Q: A tryptophan on a loop marks one edge of this site, with acidic residues nearby. The target is a bacterial Knr4/Smi1-like domain-containing protein, and the design is a 63-residue minibinder with two helices.

Target: MNNHSKGNNNNFLNHDICFEESWKTISVSQINEVVSDEFPGKKDYIAFYLANNGGVFTKGAYIYPDHFYEITNKDYLSIEIGSFFHIPLIEDEEDSYYTLSMERAKDRRADYSEDFENFTLFHIPFADNHADNDFWIDIQTGEIKYMDYEESYDPDDAIVVAPSFLEFCKHIQAQRR

Starting binder: MPPIRVVEKEIRLLKNAIKRLRERVEEVEEKSGNEELIARLKRIIEIYESHIEDREEWLKENS

Structure prediction before any mutation:
Amino acid sequence: MNNHSKGNNNNFLNHDICFEESWKTISVSQINEVVSDEFPGKKDYIAFYLANNGGVFTKGAYIYPDHFYEITNKDYLSIEIGSFFHIPLIEDEEDSYYTLSMERAKDRRADYSEDFENFTLFHIPFADNHADNDFWIDIQTGEIKYMDYEESYDPDDAIVVAPSFLEFCKHIQAQRR
Amino acid sequence: MPPIRVVEKEIRLLKNAIKRLRERVEEVEEKSGNEELIARLKRIIEIYESHIEDREEWLKENS
């Protein structure tokens, strides 16, 4: 039995997680029009977005990357997640430019540099830390990466924080460590 | 326990995010008046204000 198929928030195992303000309901075909890439774990990504087109954590949300990987920099033992970007409806131009949309997040980074423009061709942004830092799915591996723009603007410095979208969501914790 | 400087930085980041969301609310009010989008943005602002209040209380107890 796949645990992420059980409930309303789909993929959050920690019952203390409070996730609100999902945007307009979106269909599989609408998701695929915007997120056309195939990638490992896309089925779980689609299942999440069918249930929750983005949203905001109201009681705190954190990922602990050392659950999955050896983490030597103490600053990254507990990383806050602020919101999941919504996928905009193609026919709604205003929707695309809303601050918390996936398309806005992608376009903003594509303008940073040639290296980031290339990065956005192979990664899908899906979440932020309430501010400028964001989380990306690597479409080749399905791994989740975090960019800390206060420390580096080099996409090669992205930190792998989870092996998949499903594992990322399952291991979100409600308290800072 | 997080360092005090990290919590102070998070407050600054949340305040900047709220400022941008308020600017976006004003833009939507002027352009379309899209009530559903405005309501969502305002609810998100309230959530971020609550996150700031939590951090300010933490600092008061731990500074």

How should I read the comparisons?

A: The structures and the direction of each change in binding are computed, and no measurement confirms them. Each step mutates the working design, meaning the best binder so far, and only an improvement is carried forward.

Q: Is Arg24→Ile, in the binder's first helix, predicted to strengthen binding?

A: No, predicted binding stays about the same. Arginine hydrogen-bonds to the backbone of target Glu94 and rests against Tyr98. Isoleucine gives up the bond but lies against target Tyr98 and Thr99, so nonpolar contact may make up the difference.

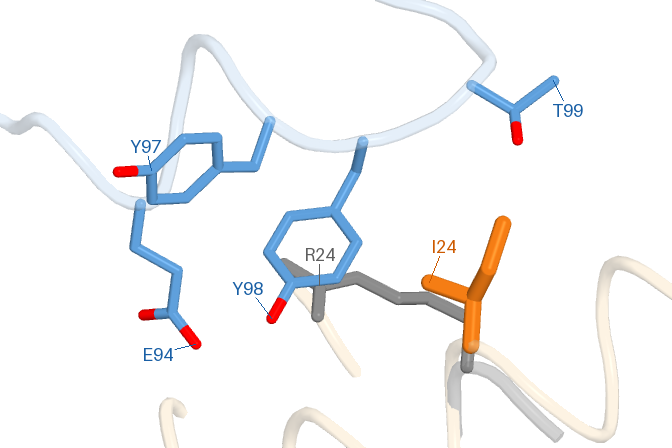
Arg24→Ile, with the old side chain gray, the new one orange, and target Glu94, Tyr98 and Thr99 blue. Dashes in these pictures mark polar contacts in a single prediction; some don't hold up in repeat predictions, and the text doesn't count them.

Q: Is the design expected to bind worse after Asn34→Asp, in the loop between its helices?

A: Yes, it is predicted to bind worse. The neutral amide hydrogen-bonds to target Glu94, whereas aspartate loses that bond and sits near target Asp92. This acidic stretch probably repels the added negative charge.

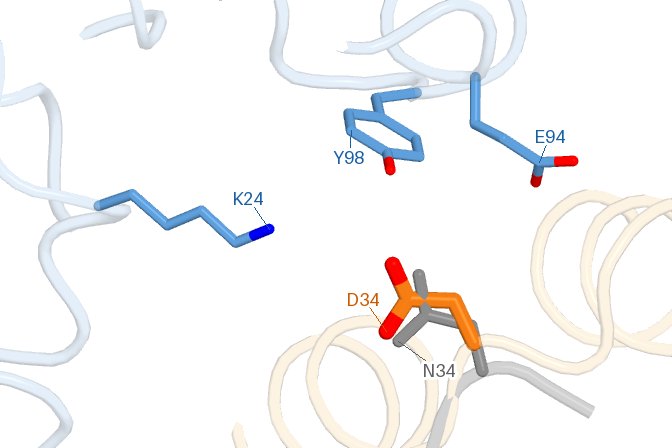
Asn34→Asp with target Lys24, Glu94 and Tyr98.

Q: What does Arg20→Met, in the first helix, do?

A: It weakens predicted binding. Arginine forms a salt bridge with target Asp132, while methionine only grazes target Arg108, apparently too little to replace it.

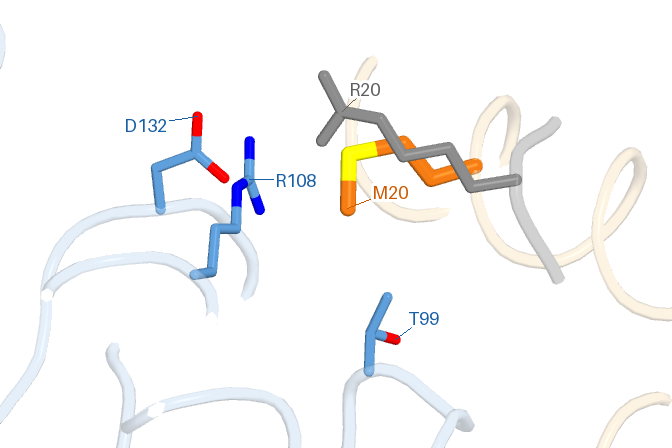
Arg20→Met with target Arg108 and Asp132.

Q: Can Arg20→Ser and Leu21→Val in the first helix, with Arg55→Pro in the second, beat the working design?

A: No, the variant falls short in the predictions. The arginines' salt bridges to target Asp132 and Glu80 disappear, and binder His51 loses its hold on target Phe57 and Thr58, despite new salt bridges elsewhere. Binder position 21 has no lasting contact either way. Proline may distort the helix, but its effect is not isolated.

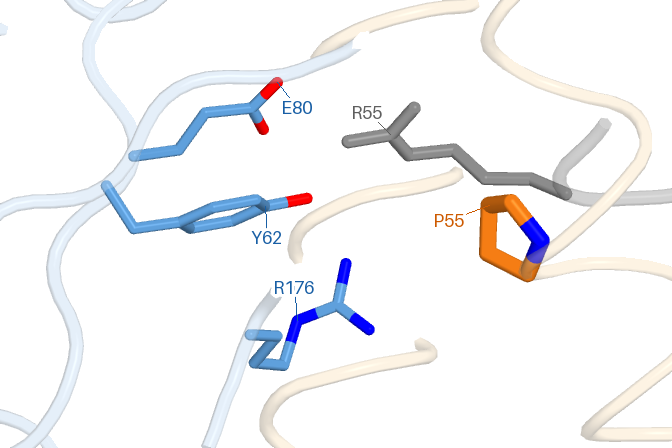
Arg55→Pro with target Tyr62, Glu80 and Arg176.

Q: Do Arg43→Lys and Ile44→Gln, both in the second helix, make a poorer binder in the model?

A: Yes, it is predicted to be far poorer. Lysine stays against target Glu21 but lacks arginine's salt bridge to it. Isoleucine nestles against target Val56 and Leu100, whereas polar glutamine only brushes Val56. Either loss could be costly.

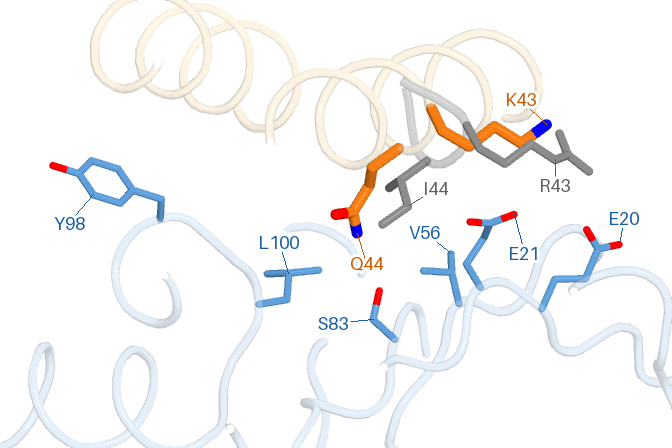
Arg43→Lys and Ile44→Gln with target Glu21, Val56 and Leu100.

Q: Does Ile44→Trp alone strengthen modelled binding?

A: No, modelled binding gets weaker. Tryptophan keeps contact with target Val56 but trades Leu100 for Ser83. Taken with the glutamine variant, this suggests that the patch prefers a side chain both nonpolar and compact.

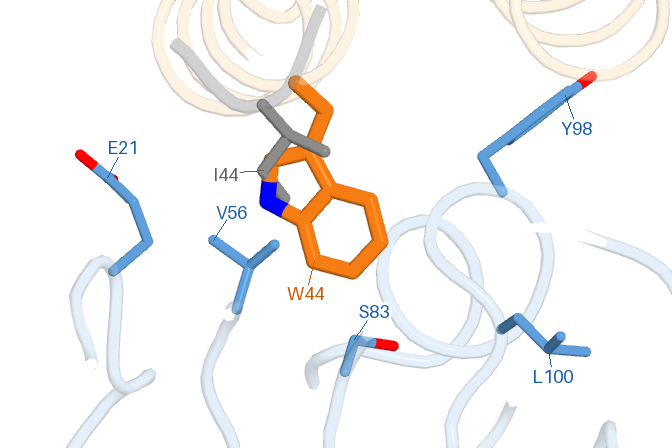
Ile44→Trp with target Val56, Ser83 and Leu100.

Q: Is the binder worse after Pro2→Tyr, in its opening loop, and Leu37→Val, in the second helix?

A: Yes, it is expected to bind worse. Tyrosine leans on target Arg176, as proline does. Leucine reaches target Trp23, Glu94 and Tyr98, but the shorter valine only skims the rings. Looser packing may contribute, as may losing proline's rigidity.

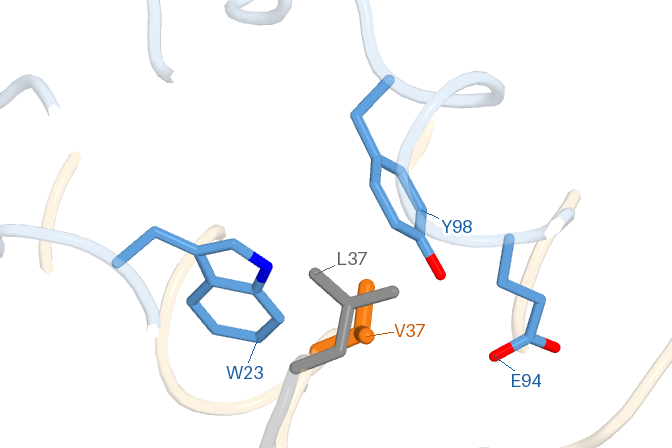
Leu37→Val with target Trp23, Glu94 and Tyr98.

Q: What do Ile47→Val and Arg55→Asp, along the second helix, do?

A: They greatly weaken predicted binding. Valine keeps target Thr58 but no longer reaches Val56. Aspartate swaps the salt bridge with target Glu80 for one with Arg176, and binder His51 again lets go of target Phe57 and Thr58. The second helix seems less well seated, through either mutation or both.

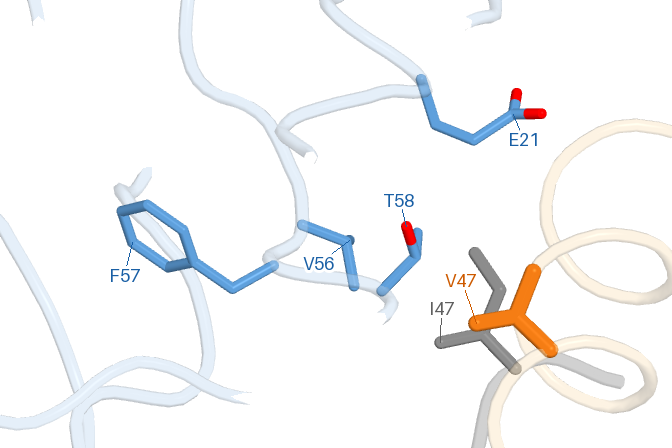
Ile47→Val with target Val56, Phe57 and Thr58.

Q: Can Glu36→Trp with Ile47→Thr, on the same helix, out-bind the working design in the model?

A: No, it is predicted to fall far short. Tryptophan lies against target Trp23, as glutamate does, while binder Ser32 and Leu37 lose touch with target Glu94. Threonine, like valine, keeps target Thr58 and loses Val56. That recurrence hints that isoleucine's reach matters, though neither step tests it alone.

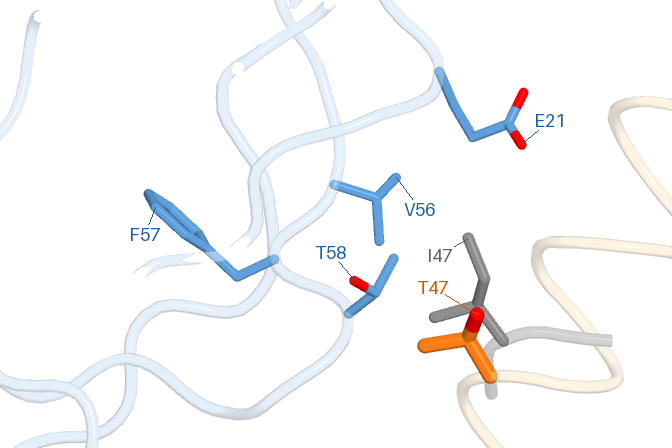
Ile47→Thr with target Val56, Phe57 and Thr58.

Q: Does Asn16→Leu, in the first helix, give a poorer design?

A: No, it is a better binder by prediction and becomes the working design. Asparagine has no lasting contact, and leucine only brushes target Ala131 and Asp132. Binder Ala17 now meets target His130, and binder Tyr48 meets target Val56. Leucine favors a helix more than asparagine does, so the benefit may be indirect.

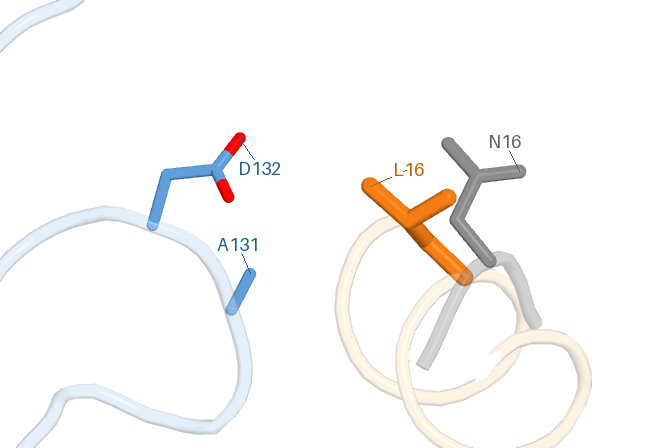
Asn16→Leu with target Ala131 and Asp132.

Q: Do Met1→Ser, at the binder's tip, and Arg40→Lys, in the second helix, strengthen computed binding?

A: Yes, computed binding strengthens, and both are carried forward. Position 1 makes no stable contact in either form. Arginine hydrogen-bonds to target His86 and the Glu21 backbone while lying against Trp23. Lysine gives up His86, keeps the others, and adds a bond to the target's Ser22 backbone plus packing and a salt bridge with Glu21. That closer fit is the likelier cause, although the mutations are not separated.

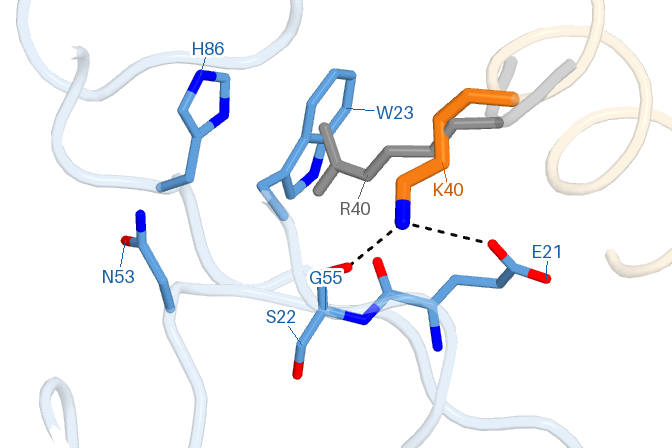
Arg40→Lys with target Glu21, Ser22, Trp23 and His86.

Q: Is the binder worse after Arg24→Glu and Tyr48→Val, one on each helix?

A: No, it is predicted to bind about the same. Here arginine touches target Tyr98 but sits near the like-charged Arg104, with which glutamate forms a salt bridge. Tyrosine covers target Val56 and His130, while valine scarcely reaches His130. A gain and a loss may cancel.

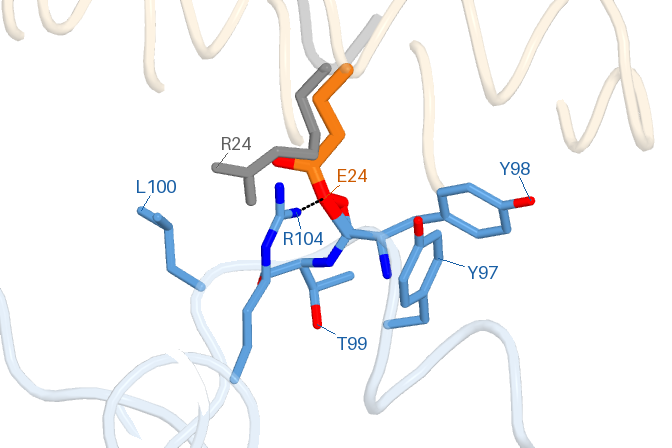
Arg24→Glu with target Tyr98 and Arg104.

Q: What do Val7→Glu and Glu10→Tyr, early in the first helix, do?

A: They weaken modelled binding. The salt bridge to target Arg176 moves from position 10 to position 7, where valine makes only glancing contact. Tyrosine settles against target Glu80, removing a like-charge pairing. However, binder Pro2 leaves target Arg176, and binder Lys9 loses its bridge to target Glu150, which may outweigh the relief.

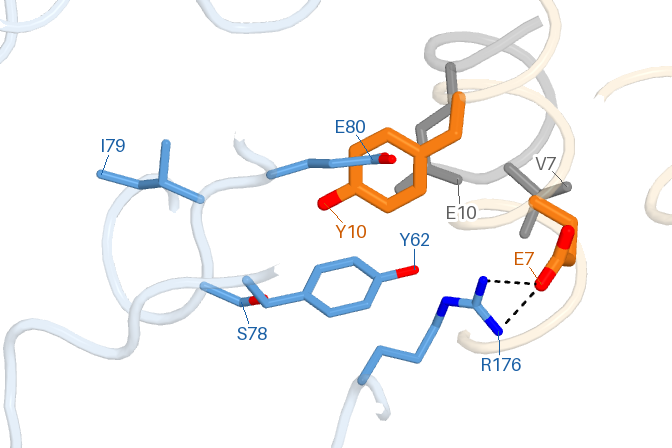
Val7→Glu and Glu10→Tyr with target Glu80 and Arg176.

Q: Can Arg43→Tyr with Tyr48→Ser, in the second helix, beat the working design?

A: No, its predicted binding falls far short. Tyr43 stays against target Glu21 and hydrogen-bonds to Glu20, but cannot supply arginine's salt bridge. Serine abandons target Val56 and His130, and binder Ala17 and Leu21 lose their packing too. Since valine at 48 is tolerated alongside Arg24→Glu, the lost bridge or serine's small, polar character may matter more than the missing ring.

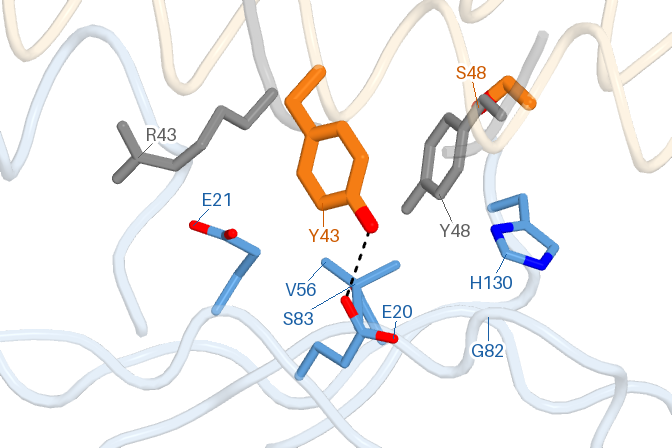
Arg43→Tyr and Tyr48→Ser with target Glu20, Glu21, Val56 and His130.

Q: Is the variant with Ala17→Gly, midway along the first helix, poorer?

A: No, it is an equivalent binder in the model. Alanine's methyl group rests on target His130, while glycine only grazes His130 and Ala131. Binder Leu16 settles onto target Ala131, perhaps compensating.

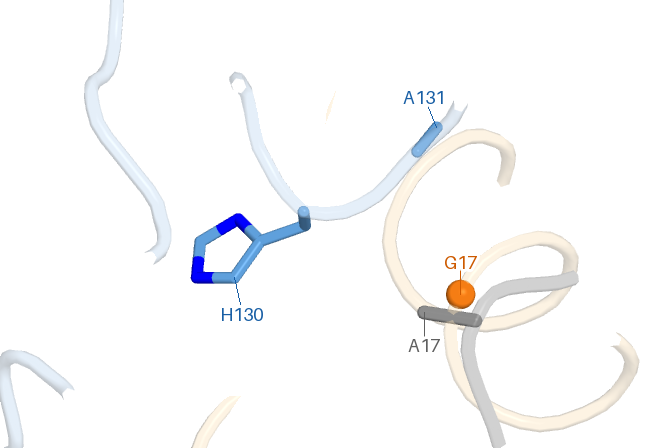
Ala17→Gly with target His130 and Ala131.

Q: Does Leu37→Gln strengthen predicted binding?

A: No, predicted binding holds steady. In the working design leucine touches target Trp23, Glu94 and Thr99, and glutamine lies against Tyr98 instead. This second-helix position apparently accepts a polar side chain of similar size.

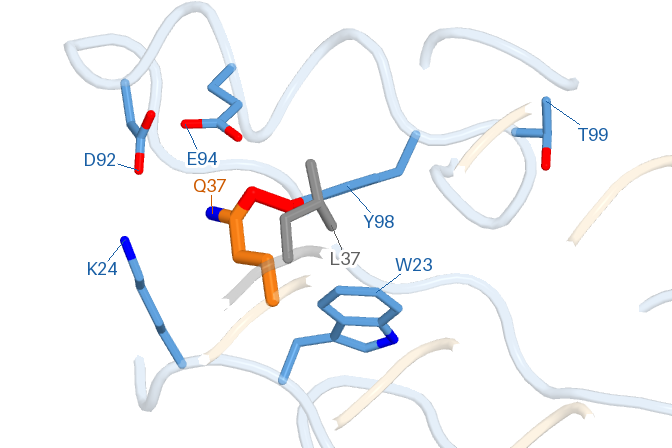
Leu37→Gln with target Trp23, Glu94, Tyr98 and Thr99.

Q: Is the binder worse after Pro2→Thr in the opening loop?

A: Yes, it is expected to bind worse. Threonine keeps the contact with target Arg176 and adds a hydrogen bond to the Arg177 backbone, while binder Leu21 loses target Leu100. The local contacts do not explain the decline. A role for proline's stiffness would fit both this and the tyrosine variant.

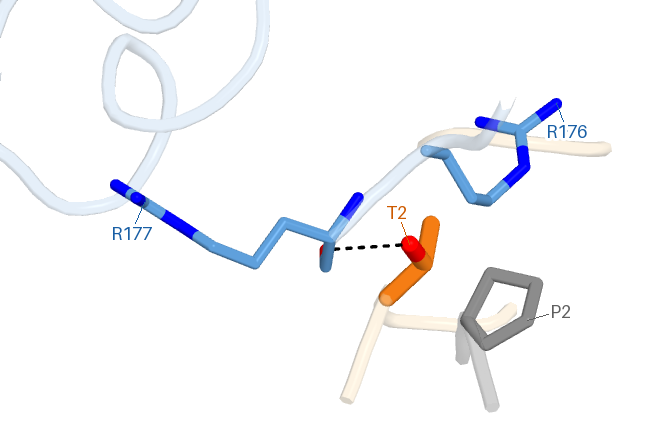
Pro2→Thr with target Arg176 and Arg177.

Q: What do Arg20→Trp and Glu27→Phe in the first helix, with Arg55→His in the second, do?

A: They strengthen predicted binding, and all three join the working design. Tryptophan replaces the salt bridge to target Asp132 with packing across Ala131 and Asp132, which neither methionine nor serine provides. Phenylalanine gives up glutamate's contact with target Tyr98 and just brushes Asp95.

Binder Arg55 bonds to target Tyr62 and Glu80 but puts a positive charge beside Arg176. Histidine, usually neutral, hydrogen-bonds to both Glu80 and Arg176, which plausibly suits these oppositely charged neighbors. No single mutation can take the credit.

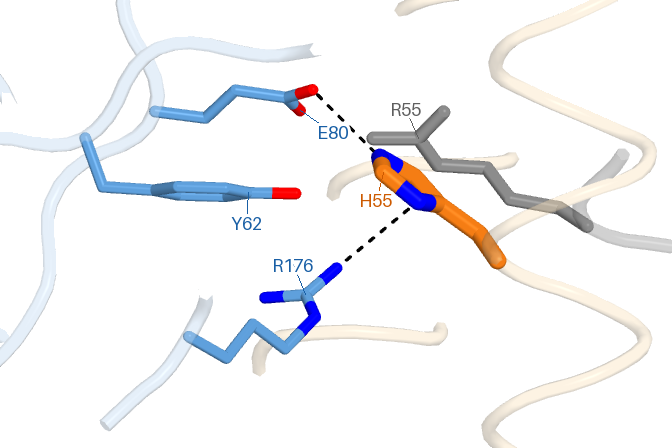
Arg55→His with target Tyr62, Glu80 and Arg176.

Q: Can Arg12→Lys, Leu13→Asp and Arg24→Ala, all in the first helix, outdo the working design?

A: No, the variant's computed binding falls far short. The arginines' salt bridges to target Glu150 and Asp95 vanish, as does leucine's packing against Ala131. None of the replacements holds a contact, and the binder shifts on the target. Position 24 tolerates other changes, so a charge at nonpolar position 13 is a reasonable but unproven suspect.

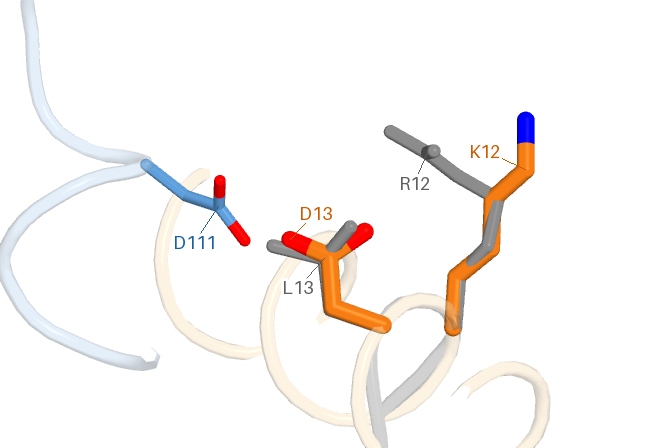
Leu13→Asp and Arg12→Lys with target Asp111, the old binder overlaid on the new pose.

Q: Which design comes out best overall?

A: The one carrying Met1→Ser, Asn16→Leu, Arg20→Trp, Glu27→Phe, Arg40→Lys and Arg55→His. It is predicted to bind far better than the start, and its interface is modelled with confidence.

Final binder: SPPIRVVEKEIRLLKLAIKWLRERVEFVEEKSGNEELIAKLKRIIEIYESHIEDHEEWLKENS

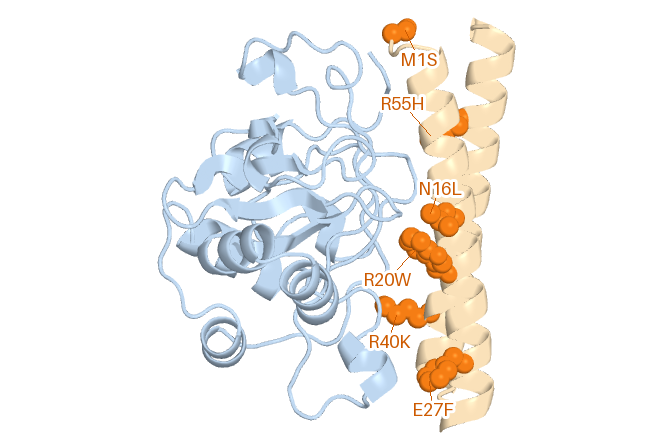
The final complex, with the target pale blue, the binder pale orange, and side chains that differ from the start as orange spheres.

Q: What does this target want from a binder?

A: The predictions favor a nonpolar center. Binder Ile44, Ile47 and Tyr48 cover target Val56, Thr58 and His130, while binder Leu13, Leu14 and Trp20 line the target's His130 to Asp132 loop, with helix-friendly Leu16 alongside.

Around that center, they favor positive side chains facing acidic patches: binder Lys40 and Arg43 at target Glu21, and binder Lys9 and Arg12 near target Glu150. They also favor hydrogen-bonding groups, with binder His51 at the target's Phe57 backbone and binder His55 between target Glu80 and Arg176. Binder Pro2 and Glu10 are worth keeping against that arginine, while positions 17, 24 and 37 allow some variation.

The predictions disfavor an acid at binder position 34, a bulky ring at 44, threonine at 2, and losing the salt bridge at 20 without packing in return. Less certainly, because the evidence comes from combined mutations, they disfavor a shorter side chain at 47, polar ones at 13 or 44, serine at 48, and proline or aspartate at 55.